# Mutating a minibinder against an SMI1/KNR4 family protein

The target was an SMI1/KNR4 family protein from Streptomyces.

Target sequence: MKLFRKPRVYPEGPFWSVYARLVDEGFVDDRQSQGLTESAIEEISRDQGVLLVPQYADFLRCMGAGSGRTLIGETIFHPAVLGIRANAEAMCAEFGIDCDFRDALFVASHQGYIYYYVDLRDGGVHCLTEDSVGAVRVADSFSAFLYDFVKSA

Starting binder sequence: MDAELLERTRDGRIVEQTYRMETPKGILEFIISYHDARGRPFDPEKDTGYSVTVEFRNGVIRQVPAKKNLFENIAALAEEVE

In silico complex, binder last:
Amino acid sequence: MKLFRKPRVYPEGPFWSVYARLVDEGFVDDRQSQGLTESAIEEISRDQGVLLVPQYADFLRCMGAGSGRTLIGETIFHPAVLGIRANAEAMCAEFGIDCDFRDALFVASHQGYIYYYVDLRDGGVHCLTEDSVGAVRVADSFSAFLYDFVKSA
Amino acid sequence: MDAELLERTRDGRIVEQTYRMETPKGILEFIISYHDARGRPFDPEKDTGYSVTVEFRNGVIRQVPAKKNLFENIAALAEEVE
């Protein structure tokens, strides 16, 4: 029996390049990916209080509602990602972490005690934990972060 | 709204809990999956700040926040995806 699959043509851009790699390498099943409507993407932007970086918006359009069992255990998909900034701020208040999030876009968390945000000034992704003195830069862009995050999950 | 826990299983660090819930539209069955970082069964009253992955019988999978009214929110989501 011959399985016949038509390759998808993806838009250009850093997210789509990473997405194509994740699909090709077997870490993401494109058939399971569900994107968000523009209304839901606007909801996330309002919840964060900042404009979304283009790579993150592309992620949301492509797989922002989920992608099968990809990233189980990580808070990254709508609607679970709503409130993630407020949760990070509450953690910082509880543990006495002095952080300024005016230029931050929160994109993911692990179990409510590790948070990842994009620094809007340079596009880098930072990791903040409840026992850290401050955030640590872990990737040069959201797309680079996503590639590593999916593969390490 | 209360849900009956039917089964709890583990696959590595991921715990799956199968529920049955009576809703005005009938019986809803679903599986909640989460990462067991706290070493105890999931409890929506204690596990705020978490999210859970919900799988419905039609194969649809969604991620929802773990918070008060979790099961009511799952029932509402089920109407959208079924």

All structures and outcomes here came from a prediction model, not from measurement, and real binding may differ.

## Design 1

The binder's strand mutations His35Phe, Ser51Thr and Thr53Tyr together lowered predicted affinity. The original residues had touched the target's His110, Thr75 and Ile72, respectively, with Ser51 also forming a hydrogen bond. The variant could not be placed reliably, so the starting binder remained the working design. Added bulk may have crowded the interface.

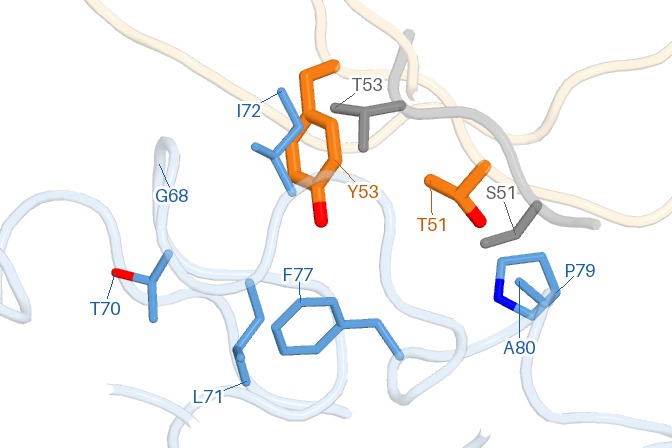
Thr53Tyr and Ser51Thr near target Leu71, Ile72 and Phe77, with old side chains gray, new ones orange and target residues blue. In every panel, a dashed line is a polar contact in that particular model; the text goes by what most predictions agree on, which may be fewer bonds.

## Design 2

With Ser33Ala, Arg62Lys and Pro65Lys, the binder ranked lower. These strand positions had supplied a contact with target Ile72, a hydrogen bond to target Gln34 and a contact with target Ala80, in that order. The new binding arrangement was uncertain, and no single mutation could be blamed.

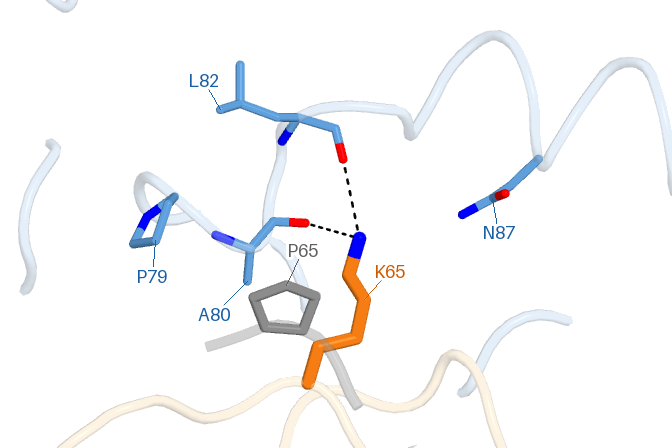
Pro65Lys with target Pro79, Ala80, Leu82 and Asn87.

## Design 3

Tyr50Arg, Ile61Val and Gln63Glu were expected to reduce affinity. The binder's loop residue Tyr50 had hydrogen-bonded to target Gln111, while its strand residues Ile61 and Gln63 had met target Gly68 and the backbone of Glu74, Ile76 and Phe77, respectively. No dependable complex emerged. Glutamate lacks glutamine's hydrogen-bond donor, a possible cause that this combination could not isolate.

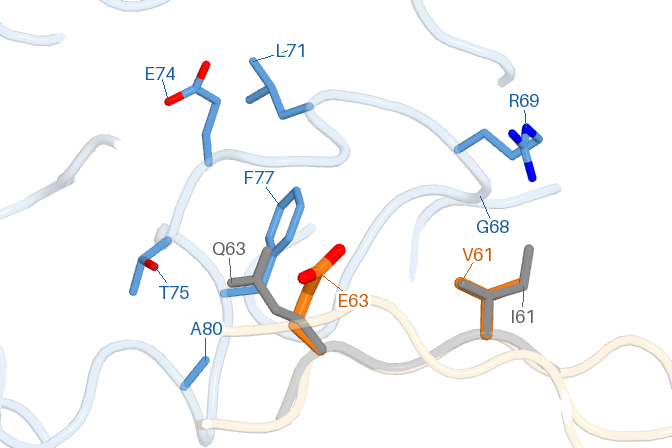
Gln63Glu and Ile61Val, overlaid on the earlier pose, near target Gly68, Glu74, Thr75 and Phe77.

## Design 4

The combination of His35Asn, Ala37Val and Thr53Tyr was inferior by the score. Binder His35, loop residue Ala37 and Thr53 had rested against the target's His110, Gln111 and Ile72, respectively, and the variant's position was unresolved. Tyrosine may be too large at 53, although both designs containing it carried other mutations.

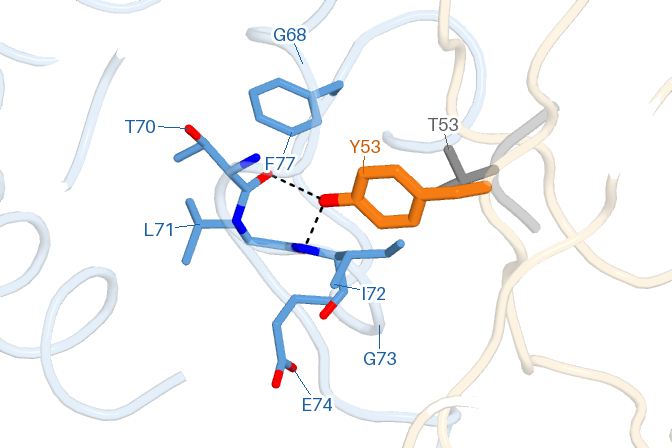
Thr53Tyr among target Leu71, Ile72, Gly73 and Phe77.

## Design 5

Gln63Tyr alone was predicted to bind more weakly. Besides its hydrogen bonds to the target backbone, binder Gln63 had nestled against target Thr75, Phe77 and Ala80. Tyrosine left the docking uncertain. An amide can donate and accept hydrogen bonds in a small space, which a bulky ring probably could not reproduce.

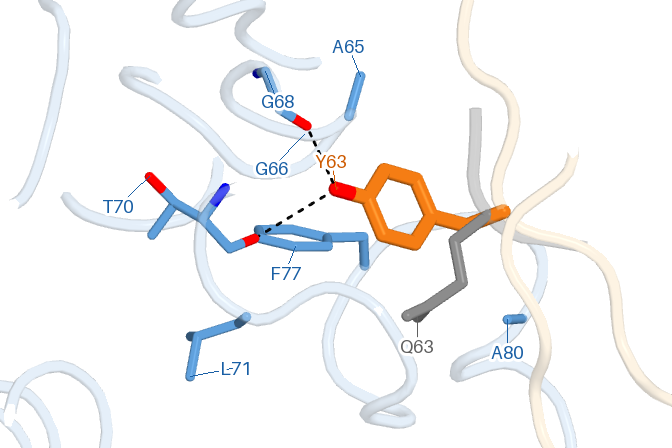
Gln63Tyr near target Leu71, Phe77 and Ala80.

## Design 6

Predicted affinity was lower with Glu55Met. This binder strand residue had made no consistent contact with the target, yet its replacement left no reliable binding mode. The contacts did not explain the result.

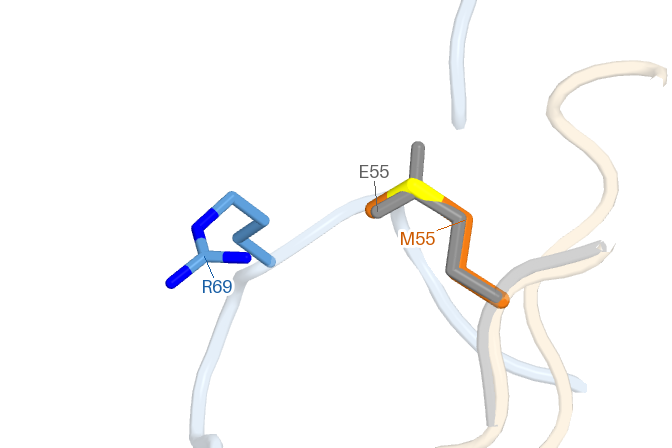
Glu55Met, overlaid on the earlier pose, with target Arg69.

## Design 7

Arg62Lys, this time by itself, ranked lower. Binder Arg62 had hydrogen-bonded to Gln34 in a target loop, and the lysine variant could not be positioned with confidence. Both residues are positively charged, so arginine's reach or its broad guanidinium group may have mattered more than charge.

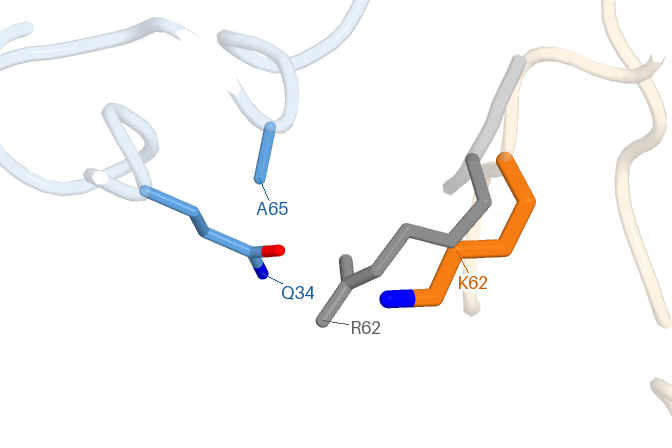
Arg62Lys with target Gln34 and Ala65.

## Design 8

Arg62Tyr was also expected to reduce affinity. It removed the same binder side chain that had bonded to target Gln34, and the complex was again poorly defined. Neither an amine nor a phenol appeared to substitute for arginine's flexible, hydrogen-bonding side chain.

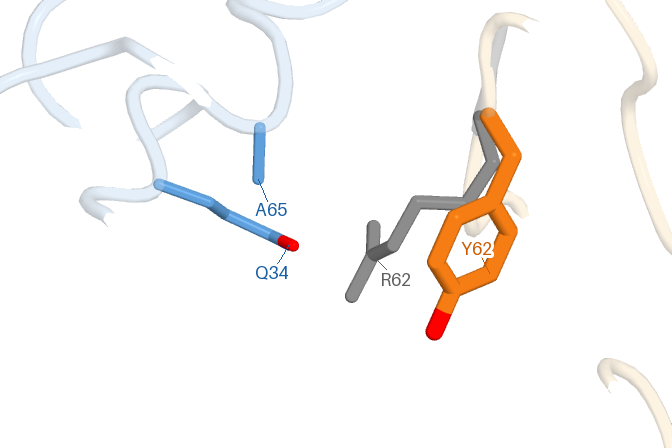
Arg62Tyr, overlaid on the earlier pose, with target Gln34 and Ala65.

## Design 9

The binder with Ala37Val was predicted to bind more weakly. Its loop alanine had lain against target Gln111, whereas valine gave no trustworthy placement. A branched side chain may have needed more room than this spot offered, or disturbed the loop's shape.

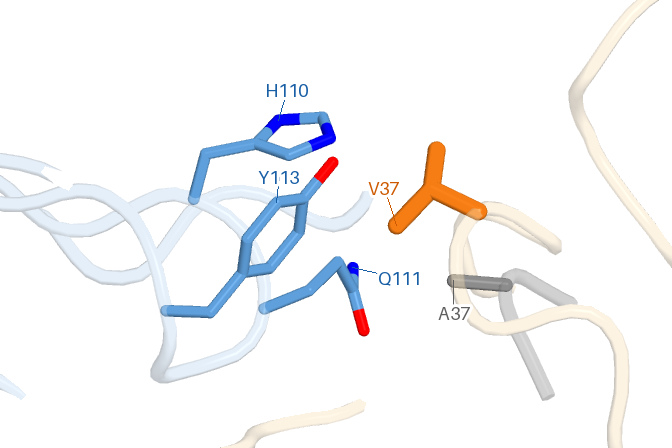
Ala37Val near target His110, Gln111 and Tyr113.

## Design 10

Ser33Glu, Arg38Lys and Glu55Val together were inferior by the score. In the binder, Ser33 had touched target Ile72, loop residue Arg38 had grazed target Gln111, and Glu55 had lacked a regular partner. The variant's orientation was unclear. A charge beside the nonpolar Ile72 could have been costly, but the three effects were inseparable.

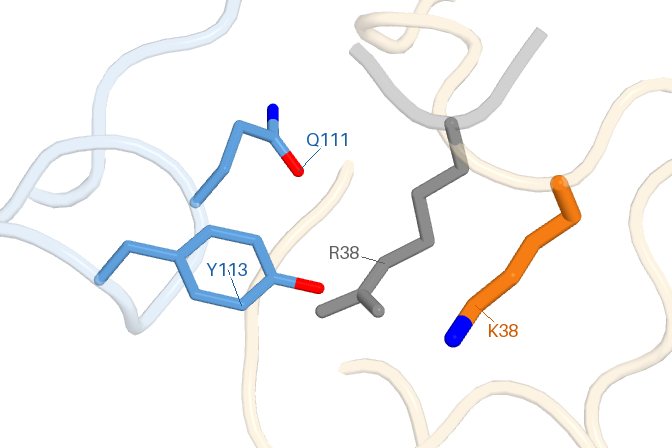
Arg38Lys with target Gln111 and Tyr113.

## Design 11

His35Leu lowered predicted affinity. The binder's histidine had leaned on target His110, and leucine yielded no convincing complex. Since the neighboring target residues were largely polar, a purely hydrocarbon side chain may have been a poor match.

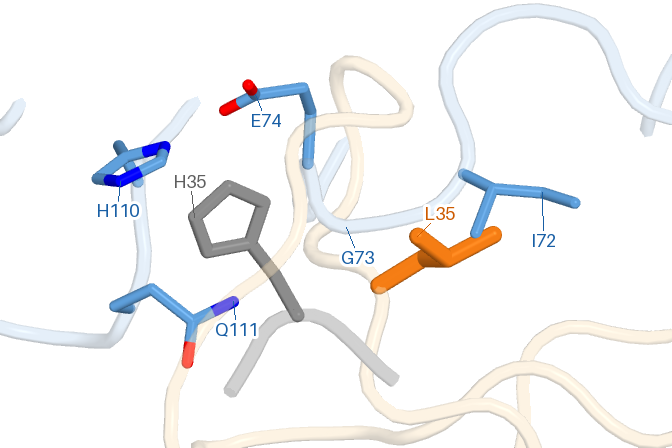
His35Leu, overlaid on the earlier pose, near target Glu74, His110 and Gln111.

## Design 12

With Tyr50Arg, Val60Ile and Ile61Phe, predicted affinity was much higher, and this became the working design. Binder Arg50 preserved tyrosine's hydrogen bond and close contact with target Gln111. On the strand, Ile60 brushed target Gln34, where valine had made no lasting contact, and Phe61 extended isoleucine's contact with target Gly68 to Arg69.

A flat ring can lie over glycine's exposed backbone and along an arginine side chain, so Phe61 was a plausible contributor, though it was never tested alone. Tyr50Arg had also appeared in design 3, showing that one mutation can accompany opposite outcomes.

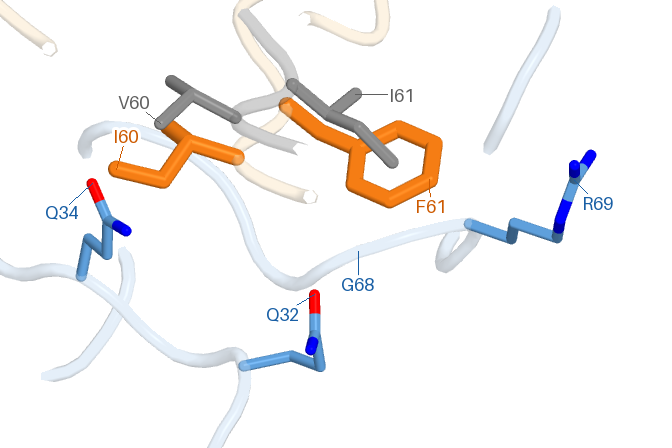
Ile61Phe and Val60Ile with target Gln32, Gln34, Gly68 and Arg69.

## Design 13

Ser33Ala, Arg38Ala and Glu55Asn ranked far lower. In the new working design, binder Ser33 touched target Ile72, Arg38 lay against target Tyr113, and Glu55 formed a salt bridge with target Arg69. The variant had no reliable placement. Losing that charge pair and shortening Arg38 could both have contributed.

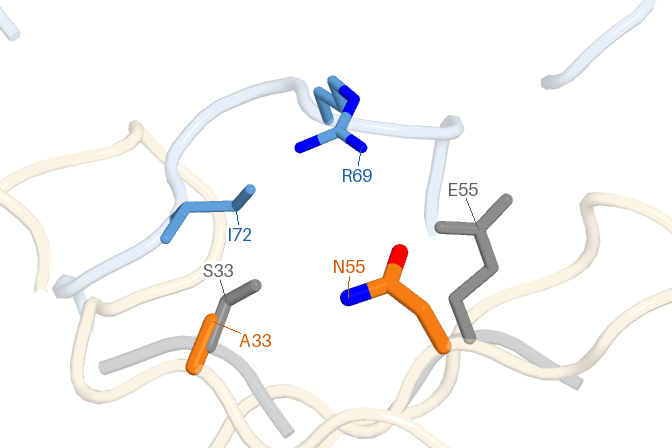
Glu55Asn and Ser33Ala, overlaid on the earlier pose, with target Arg69 and Ile72.

## Design 14

His35Glu was predicted to bind more tightly and was carried forward. In the working design, the binder's histidine had contacted target Gly73 and Gln111. Glutamate instead sat near target Glu74, a pairing of like charges that would ordinarily repel. The polar surroundings may have accommodated a carboxylate, but these contacts did not account for the gain.

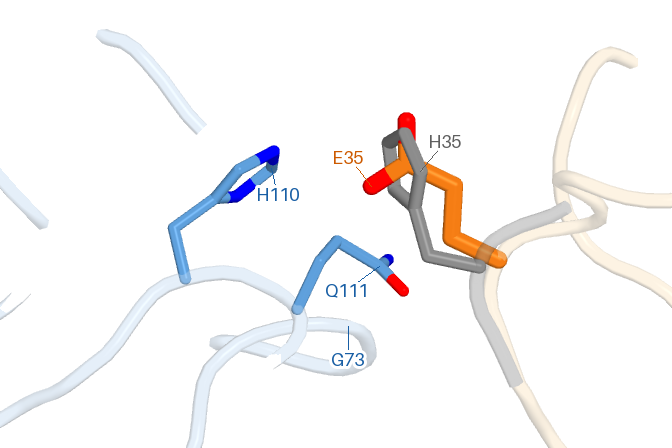
His35Glu near target Gly73, His110 and Gln111.

## Design 15

Leu77Phe was expected to reduce affinity sharply. Leu77, in a binder helix, had only skimmed target Pro79, yet phenylalanine left the complex ill-defined. So light a contact hardly explained the loss; the larger ring may have disrupted the binder's own packing.

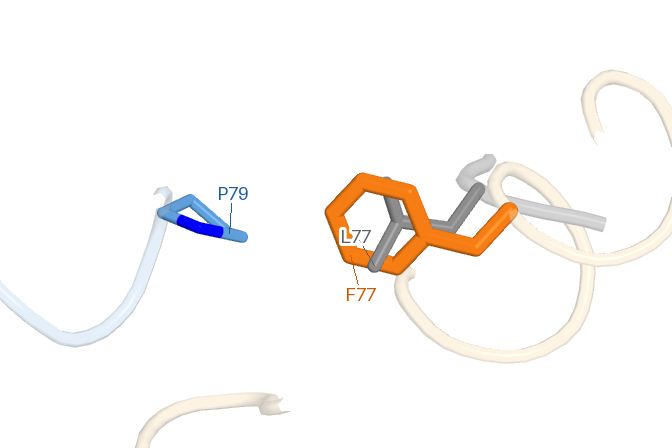
Leu77Phe with target Pro79.

## Design 16

Gln63Tyr, repeated in the current working design, made predicted affinity much lower. Binder Gln63 had retained its side-chain contacts, and its backbone also hydrogen-bonded to that of target Ala80. Tyrosine again left the docking unresolved. The same direction in two backgrounds supported the inference that glutamine's fit to the target backbone was important.

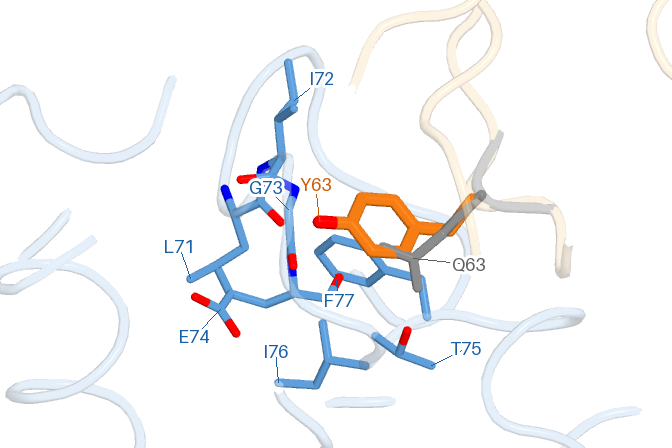
Gln63Tyr, overlaid on the earlier pose, beside target Glu74, Thr75, Ile76 and Phe77.

## Design 17

Tyr34His, Arg50Phe and Pro65Ile were far inferior by the score. Binder strand position 34 kept its marginal contact with target Ile72. Phe50 lost arginine's hydrogen bond and contact with target Gln111, and Ile65 touched target Ala80 but no longer Pro79.

Elsewhere, binder Asp11 gained a salt bridge to target Arg69, and binder Ser51 a contact with target Thr75. However, binder Phe61, Arg62 and Gln63 lost contacts with target Arg69, Ala65 and Thr75, respectively. Phenylalanine's lack of a hydrogen-bonding group may have mattered, but the changes spread across the interface.

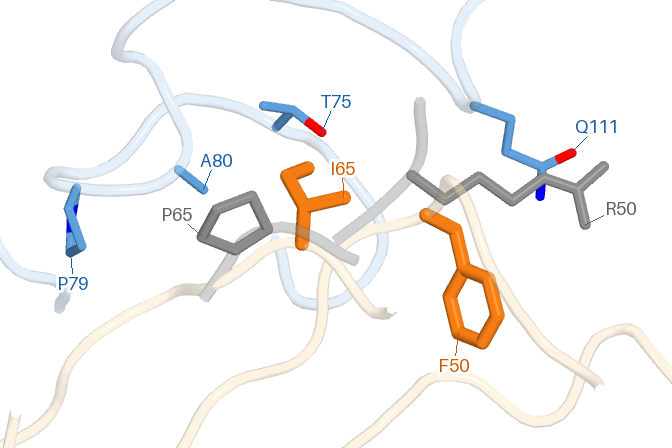
Pro65Ile and Arg50Phe with target Thr75, Pro79, Ala80 and Gln111.

## Design 18

Glu16Asp was expected to enhance affinity, and it joined the working design. The shorter acid on this binder strand kept the salt bridge with target Arg69. Binder Ser33 gained a hydrogen bond to that same arginine, while binder Pro65 lost contact with target Pro79. Aspartate may have held Arg69 where both partners could reach it.

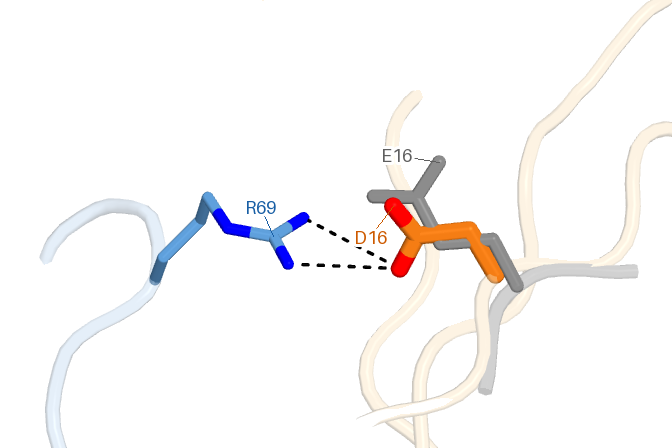
Glu16Asp with target Arg69.

## Design 19

The binder carrying Asp2Glu, Arg13Lys and Ile32Val was predicted to bind much more weakly. Neither its loop residues Asp2 and Arg13 nor its strand residue Ile32 had regularly touched the target, yet the variant could not be docked convincingly. The contacts offered no explanation, though an effect on the binder's fold was possible.

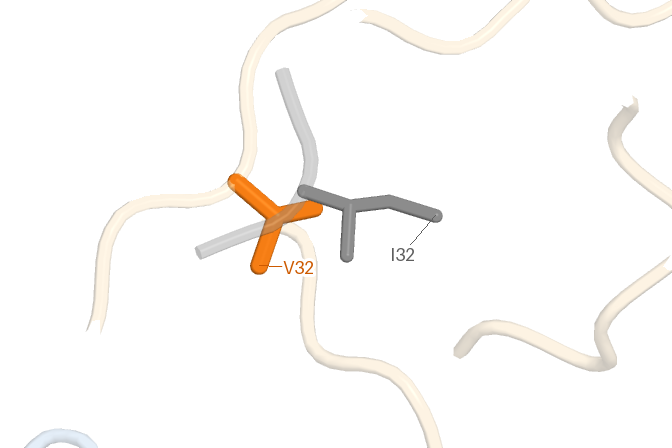
Ile32Val, overlaid on the earlier pose, with no target residue close enough to be drawn.

## The final design and the target's preferences

Design 18 was the best overall, ranking far above the start with a confidently predicted interface. It carried Glu16Asp, His35Glu, Tyr50Arg, Val60Ile and Ile61Phe.

Final binder sequence: MDAELLERTRDGRIVDQTYRMETPKGILEFIISYEDARGRPFDPEKDTGRSVTVEFRNGIFRQVPAKKNLFENIAALAEEVE

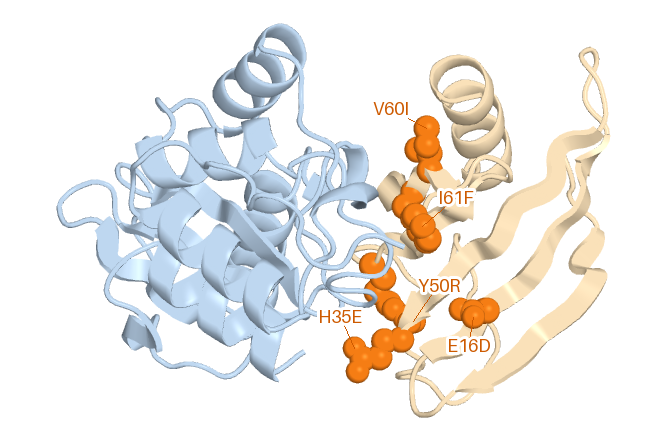
The final complex, with the target pale blue, the binder pale orange and side chains that differ from the start as orange spheres.

The predictions favored a binder whose strands engaged the target loop from Gly68 to Phe77. Around target Arg69, they favored a short acid at binder position 16, with Ser33 as a hydrogen-bond partner and an aromatic ring at 61, although that ring arrived with two other mutations. Binder Ile14, Ser33 and Thr53 covered target Ile72, and binder Ser51 hydrogen-bonded to target Thr75. Glutamine was preferred at binder position 63, where it bonded to the target backbone, with Pro65 nearby against target Ala80.

Near target Gln111, the predictions favored hydrogen-bonding side chains. Binder Arg50 and Glu35 both bonded to it in the final model, even though Glu35 remained close to target Glu74. Arginine was preferred at binder position 62, which ended up against target Ala65.

Single mutations argued against leucine at binder position 35, valine at 37, methionine at 55, lysine or tyrosine at 62, tyrosine at 63 and phenylalanine at 77. Evidence against tyrosine at 53 and phenylalanine at 50 came only from combinations. Even conservative changes away from the interface were, as a group, predicted to be costly.